# Design review: a minibinder for Clostridium citrate lyase holo-[acyl-carrier protein] synthase

The target was citrate lyase holo-[acyl-carrier protein] synthase from Clostridium.

Target sequence: MEYDKREIFLDRKKRYVFQKKLIDKYKKTLLSIKVNHPSNNTTTVNIIKSMDDIITDIFNDKIYLKIFRITLEGPVVIILLNIDEIEAKKVCMEIEDKHMLGGCIDVCVYNSNHKLISRKDFGYEKRRCFICNNLIDYCVKYKIHTDIEILEKMRKIYLSYVNKYYSSRFNK

Starting binder sequence: MAEDILEIIDKVLDKGKRKEIFIEEGDEARREAAKEALEKPDLDFWEVEIRDGRTVWRLIVVVERR

In silico complex, binder last:
């Protein structure tokens, strides 16, 4: 599926409006979990579903509401949490930085006043590109990676993740 | 609770029409619905999970765009 950048931008705006309505209604910490490159395919859906499972296991009974969507931006999970935004952000940064799939996703944390909680608020360094380990800003500015290269790297990472999950069966 | 979320979804969908609502779907049905949404861009697919203590409700909302 290929949409032009204008259509993706408008769909993202609709998602922000929806997220704002959720926060206004429920006054809870909100997470959005998406792939860090707009794409709808089996790989990106599987990555987001896997991250949904991991985040569900971690936050467990603190999850109030969870929504999965296929959007023009790709698959997205939106979660309302009965957890302080600072605690949520620390967990989310650890997932992004340390989980095998973490480099493929963005987990954004919003507080009950609609404020995006940033890594800078904690004194953390900016994230690095999961393909080349340069700062993401550099790779985006200079278009270092093509769409095909990005999606292929995501596919390879996901397949490695699945293989590691079942790796104990391969000794035969 | 489910009614409140459906009202919010309706407000975002710009006159979208809900076609089907499925409750308590299994994992395979959820995966097939997501695959169908990838193939039919006319469909706006929502999988909503509402947790109230230890109780879990699951809704699948499929809406035609426009």
């Amino acid at each position: 599926m290929e949409y032009d950048k204008r259509e993706i931008f408008l769909d993202r705006k609709k998602r922000y409006v929806f997220q704002k309505k959720l926060i206004d209604k429920y006054k809870k910490t909100l997470l959005s979990i998406k792939v860090n490159h707009p794409s709808n395919n089996t790989t990106t859906v599987n990555i987001i579903k896997s991250m949904d499972d991991i985040i569900t296991d971690i936050f467990n009974d603190k999850i109030y509401l969870k929504i999965f969507r296929i959007t023009l931006e790709g698959p997205v999970v939106i979660i309302l949490l009965n957890i302080d935004e600072i605690e949520a952000k620390k967990v989310c940064m650890e997932i992004e930085d340390k989980h095998m799939l973490g480099g493929c996703i963005d987990v954004c944390v919003y507080n009950s006043n609609h404020k995006l909680i940033s890594r800078k608020d904690f004194g953390y360094e900016k994230r690095r590109c999961f393909i080349c380990n340069n700062l993401i800003d550099y790779c985006v500015k200079y278009k270092i990676h093509t769409d095909i290269e990005i999606l292929e790297k995501m596919r390879k990472i996901y397949l490695s993740y699945v293989n590691k999950y079942y790796s104990s069966r391969f000794n035969k | 609770m489910a009614e409140d979320i459906l009202e919010i979804i309706d407000k975002v969908l710009d006159k979208g029409k809900r076609k089907e609502i499925f409750i308590e779907e299994g994992d395979e049905a959820r995966r097939e619905a997501a695959k169908e949404a990838l193939e039919k861009p006319d469909l706006d697919f929502w999988e909503v999970e509402i947790r109230d203590g230890r109780t879990v409700w699951r809704l699948i909302v499929v809406v035609e765009r426009r």

All structures and binding outcomes here were computed, not measured.

## The pairing strand and its surroundings

Trial 1 changed A to L at position 34, V to Y at position 48 and R to F at position 65. With these changes, the modelled complex seemed more loosely bound, so the starting binder remained the working design. The binder's V48 had rested against target I67, its loop residue R65 had sat near the like-charged target R69, and its A34 had no steady partner. The variant could not be placed reliably, and no single change could be blamed.

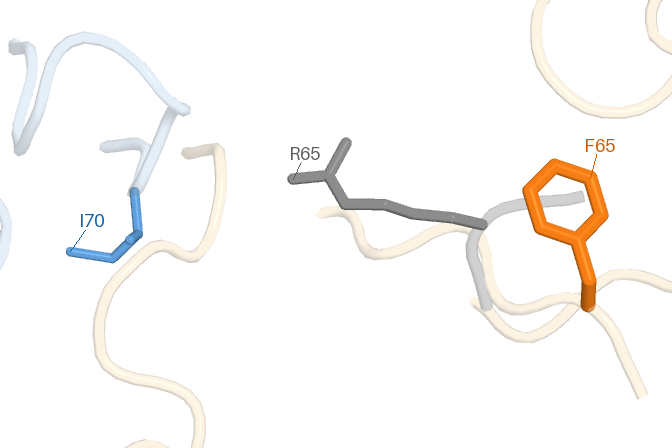
R to F at position 65, overlaid on the earlier pose near target I70, with the old side chain gray, the new one orange and the target blue. In every panel, a dashed line is a polar contact in that particular model; the discussion ignores those that don't recur across predictions.

Trial 2 changed F to Y at position 45. For binding to the target, this was predicted to be beneficial, and it entered the working design. The ring still lay against target F68 and I70, and the residue gained a backbone hydrogen bond to I70. Since the added hydroxyl cannot make that bond itself, it may have helped by shifting the strand. Elsewhere, binder R31 gained a salt bridge to target D53, while binder D14 and A37 lost hold of target K14 and I70, respectively.

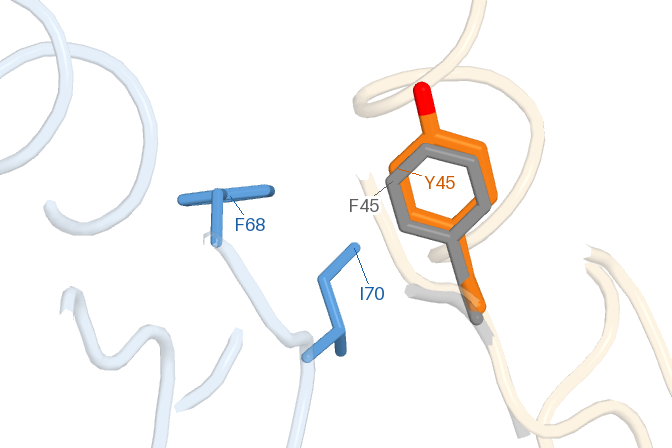
F to Y at position 45, with target F68 and I70.

Trial 3 changed V to R at position 48. Put simply, the binder was predicted to stick far less tightly, and the change was dropped. No dependable bound structure emerged, but a long, charged arginine probably fitted poorly where the compact valine had met the hydrophobic target I67.

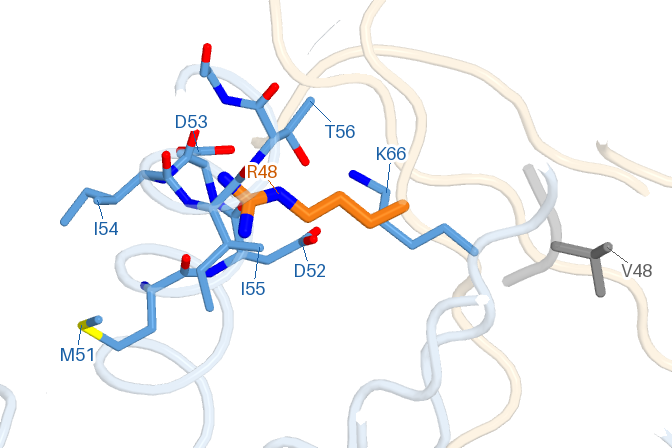
V to R at position 48, overlaid on the earlier pose, with target M51 through D57 and K66.

Trial 4 changed L to N at position 13, W to Y at position 46 and I to A at position 50. This variant was expected to bind more tightly than the working design, and replaced it. Binder position 13 traded contact with target Y26 and Y64 for a hydrogen bond to target K14. Binder Y46 lost the tryptophan's contact with target I67, but stayed against F18 and R69 and added a hydrogen bond to R69. Position 50 only grazed target Y64 and L65 in either form. Binder V12 also reached target K14 and K21, and binder P41 met target Y3, although the binder's R31 salt bridge disappeared. The gain could be credited only to the three changes together.

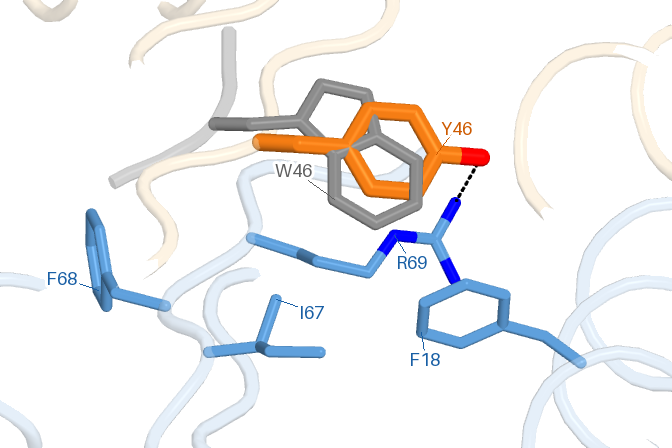
W to Y at position 46, with target F18, I67, F68 and R69.

## The helices and their neighbouring contacts

Trial 5 changed L to E at position 38, K to N at position 40 and E to P at position 49. The prediction classed the set as strongly affinity-reducing, and it was discarded. Binder L38 had nestled against target N40, V45 and I70, while binder K40 only brushed target M1. Binder E49 had held target K66 through both a backbone hydrogen bond and a salt bridge. The variant's placement was uncertain, but a charge in the leucine's site and proline's missing backbone NH were both plausible liabilities.

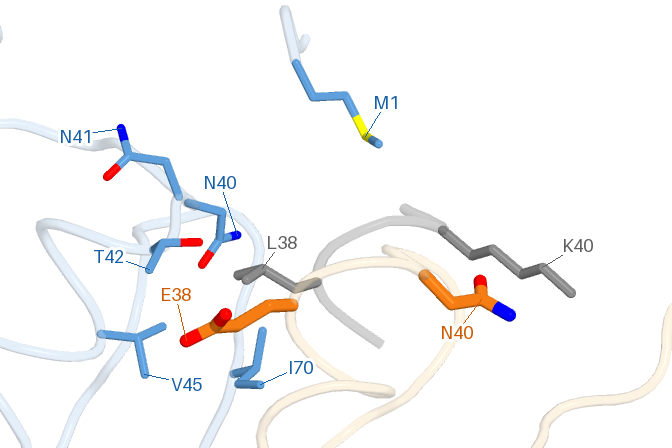
L to E at position 38 and K to N at position 40, overlaid on the earlier pose near target M1, N40, V45 and I70.

Trial 6 changed D to E at position 4. With this change, the modelled complex seemed about as tightly bound, and the aspartate stayed. Both acids, on the first helix, formed a salt bridge with target K25. The longer glutamate added a hydrogen bond to target Y26 without evident benefit.

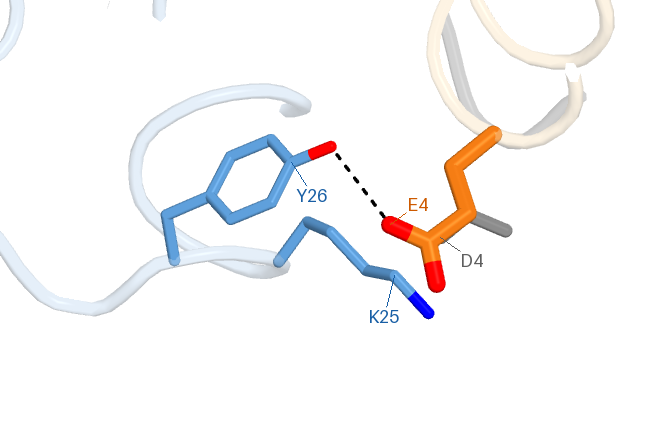
D to E at position 4, with target K25 and Y26.

Trial 7 changed A to M at position 37, G to E at position 53 and R to N at position 65. For binding, the combination was predicted to be very harmful, and it was not kept. Binder A37 had touched target I70, binder G53 had no stable contact, and binder R65 by now bridged to target D11 and leaned on L72. Crowding at position 37 or loss of that bridge might have mattered, but there was no reliable pose to check.

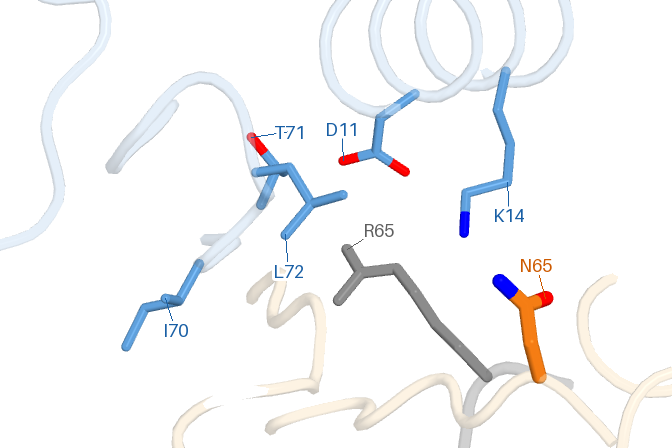
R to N at position 65, overlaid on the earlier pose near target D11, K14 and L72.

Trial 8 changed D to E at position 4, L to P at position 38 and E to D at position 49. In short, the binder was predicted to stick much less tightly, and the working design stood. The variant had no convincing placement. Since the first change had been neutral alone, suspicion fell on the others: proline could have distorted the second helix beside target V45 and I70, and the shorter acid might have reached target K66 less easily.

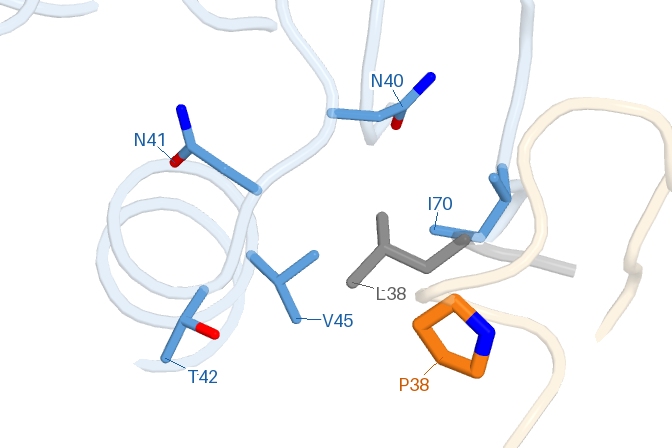
L to P at position 38, with target N40, V45 and I70.

## Around the target's strand and adjoining loop

Trial 9 changed V to Y at position 48. The variant was expected to bind far more weakly than the working design, and was set aside. Like arginine before it, tyrosine left no trustworthy pose, suggesting that the space beside target I67 was limited by size, whatever the charge.

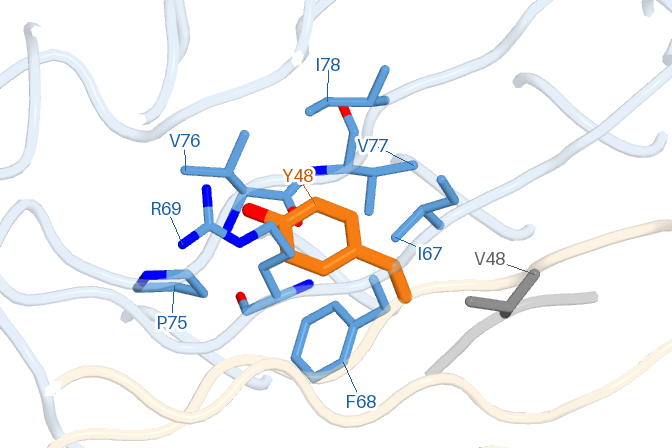
V to Y at position 48, overlaid on the earlier pose, with target I67 through R69 and P75 through I78.

Trial 10 changed Y to I at position 46. It was computed to be strongly affinity-reducing, so the tyrosine stayed. Isoleucine still touched target R69, but lost the hydrogen bond to it and the contact with target F18. Binder N13 and D44 also let go of target K14. An aromatic ring appeared necessary to span the target's helix and strand here.

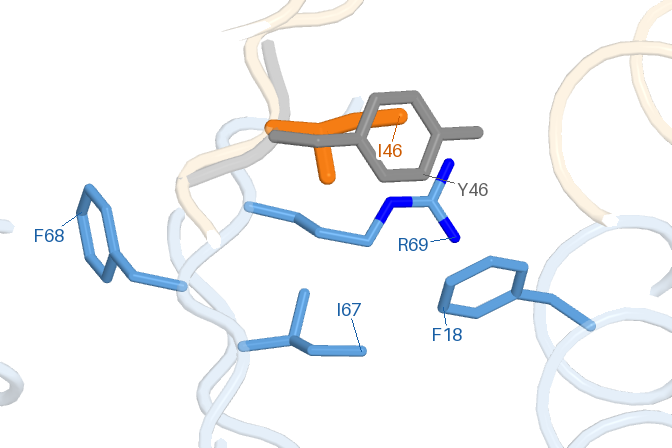
Y to I at position 46, with target F18, I67, F68 and R69.

Trial 11 changed L to W at position 38. With tryptophan, the modelled complex seemed much more loosely bound, and leucine was retained. The binder could not be positioned with confidence, perhaps because the niche formed by target N40, V45 and I70 was too small for an indole ring.

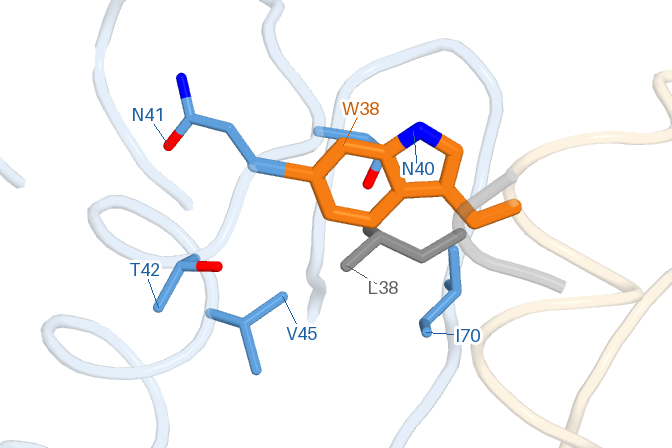
L to W at position 38, with target N40, V45 and I70.

Trial 12 changed R to W at position 65. Its predicted effect on binding was very harmful, and it was dropped. Arginine had paired with target D11 and lain against L72, whereas tryptophan merely skimmed target K14. Binder P41 also lost target Y3. The arginine's contacts apparently outweighed any repulsion from target K14.

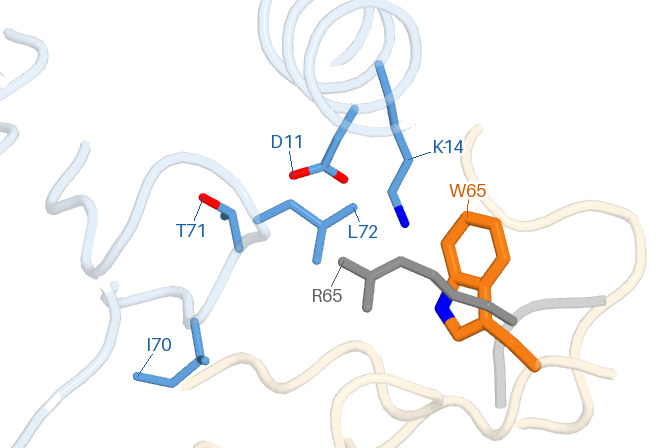
R to W at position 65, with target D11, K14 and L72.

Trial 13 changed D to W at position 44. Put simply, this binder was predicted to stick far less tightly, and it was not carried forward. Tryptophan lay against target D11, K14 and T71, but gave up the aspartate's salt bridges to target K14 and R69. Binder N13 lost its hydrogen bond too. Added surface seemed a poor substitute for charge pairing, even though the aspartate had sat near the acidic target D11.

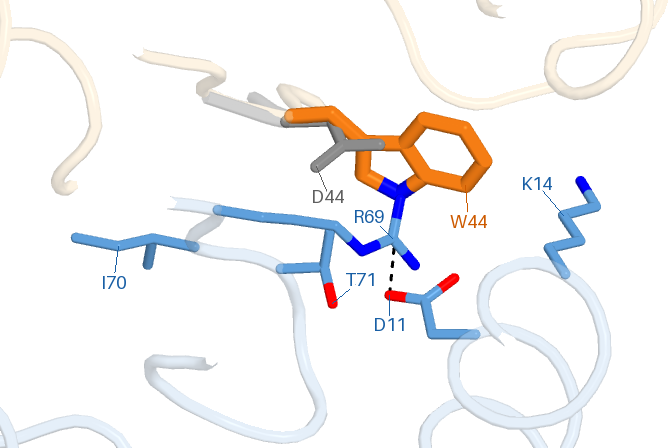
D to W at position 44, with target D11, K14, R69 and T71.

## The helix faces and the strand's side chains

Trial 14 changed A to E at position 34. The variant was expected to bind more tightly, and became the working design. Alanine, on the second helix, had hardly reached target I70, while glutamate formed a salt bridge with target K49. Binder E47 lost its own bridge to that lysine, so the gain may have reflected a better-placed partner.

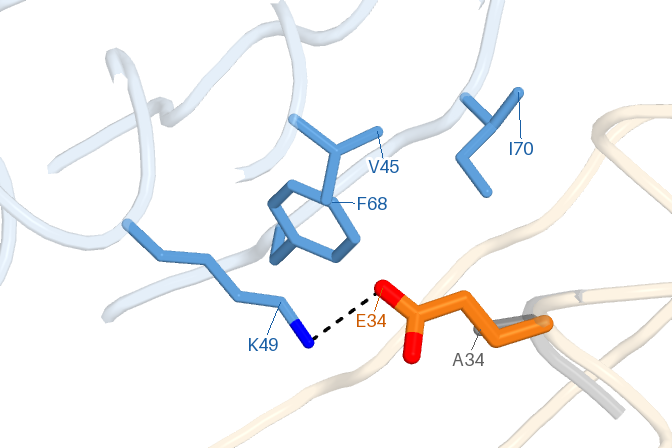
A to E at position 34, with target V45, K49, F68 and I70.

Trial 15 changed V to Y at position 12, R to Q at position 30 and E to L at position 34. The prediction classed these as strongly affinity-reducing together, and none was kept. Binder Y12 gained a hydrogen bond to target R69 but lost the valine's contacts with target V17 and K21. Binder Q30 removed a like charge near target K49, and binder L34 touched target I70, leaving that lysine to binder E47 again. Binder I9, N13 and A37 all lost contacts. The bulky tyrosine may have unseated the first helix, though it was never tested alone.

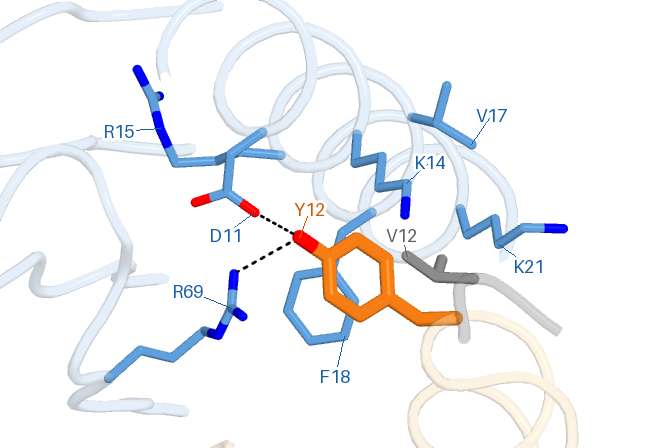
V to Y at position 12, with target K14, V17, F18, K21 and R69.

Trial 16 changed D to E at position 44, Y to W at position 46 and E to Q at position 49. With these changes, the modelled complex seemed more loosely bound, and the working design stood. Binder E44 touched target T71 but bridged to neither K14 nor R69. Binder W46 regained target I67 and lost the hydrogen bond to R69. Binder Q49 kept the backbone bond to target K66 without the salt bridge. Any of these polar losses could have contributed.

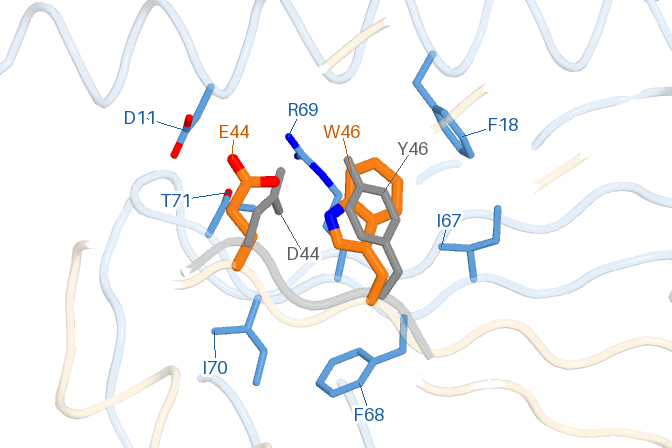
Y to W at position 46 and D to E at position 44, with target D11, F18, I67, R69 and T71.

Trial 17 changed I to Q at position 8, P to K at position 41 and E to Y at position 49. For binding, the set was predicted to be very harmful, and it was discarded. Binder I8 had fitted among target F18, K21 and L22, binder P41 had met target M1 and Y3, and binder E49 had paired with target K66. Lost hydrophobic contact and charge pairing were plausible causes, but no reliable structure distinguished them.

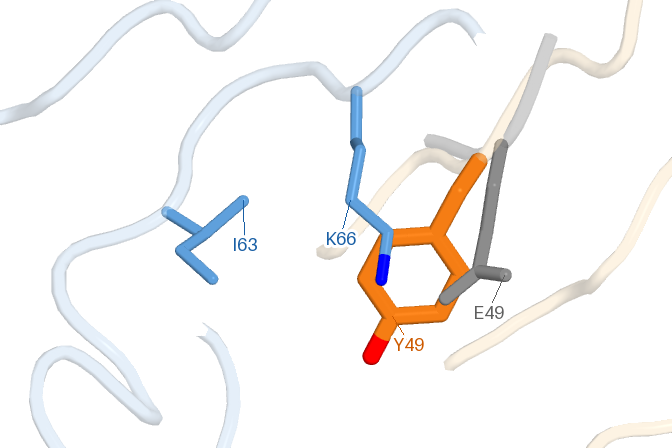
E to Y at position 49, with target I63 and K66.

## The whole interface

The best design came from trial 14 and was predicted to bind far better than the start. It carried L to N at position 13, A to E at position 34, F to Y at position 45, W to Y at position 46 and I to A at position 50.

Final binder sequence: MAEDILEIIDKVNDKGKRKEIFIEEGDEARREAEKEALEKPDLDYYEVEARDGRTVWRLIVVVERR

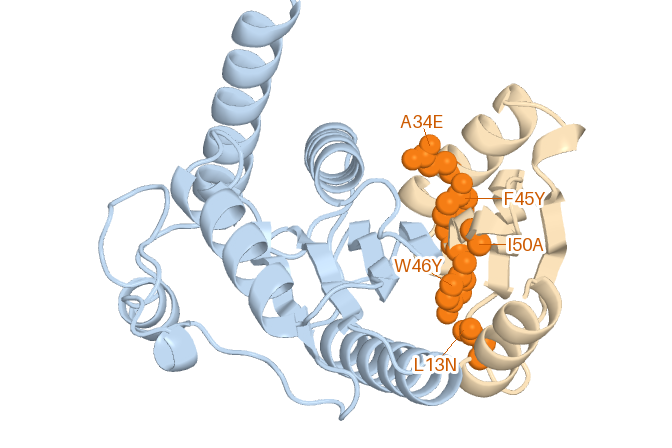
The final complex, with the target pale blue, the binder pale orange and side chains that differ from the start as orange spheres.

The predictions favored a binder strand whose positions 45, 47 and 49 paired with the backbone of target I70, F68 and K66. Along it, they preferred tyrosine at 45, an aromatic ring at 46 (tyrosine in the best design) and compact valine at 48. On the helices, the best model held leucine at 38 against target V45 and I70, and aliphatic residues at 5, 8, 9 and 12 along the target surface from F18 to Y26.

Around that core, the predictions favored complementary charges: an acid at 4 for target K25, glutamate at 34 for target K49, aspartate at 44 for target K14 and R69, and arginine at 65 for target D11. Support for binder N13 and E49 came only from combined changes. The clearest things to avoid were larger side chains at 38 or 48, loss of the ring at 46, and trading the salt bridges at 44 or 65 for aromatic bulk. Proline in the second helix or the pairing strand also looked unfavorable, though it was never tried alone.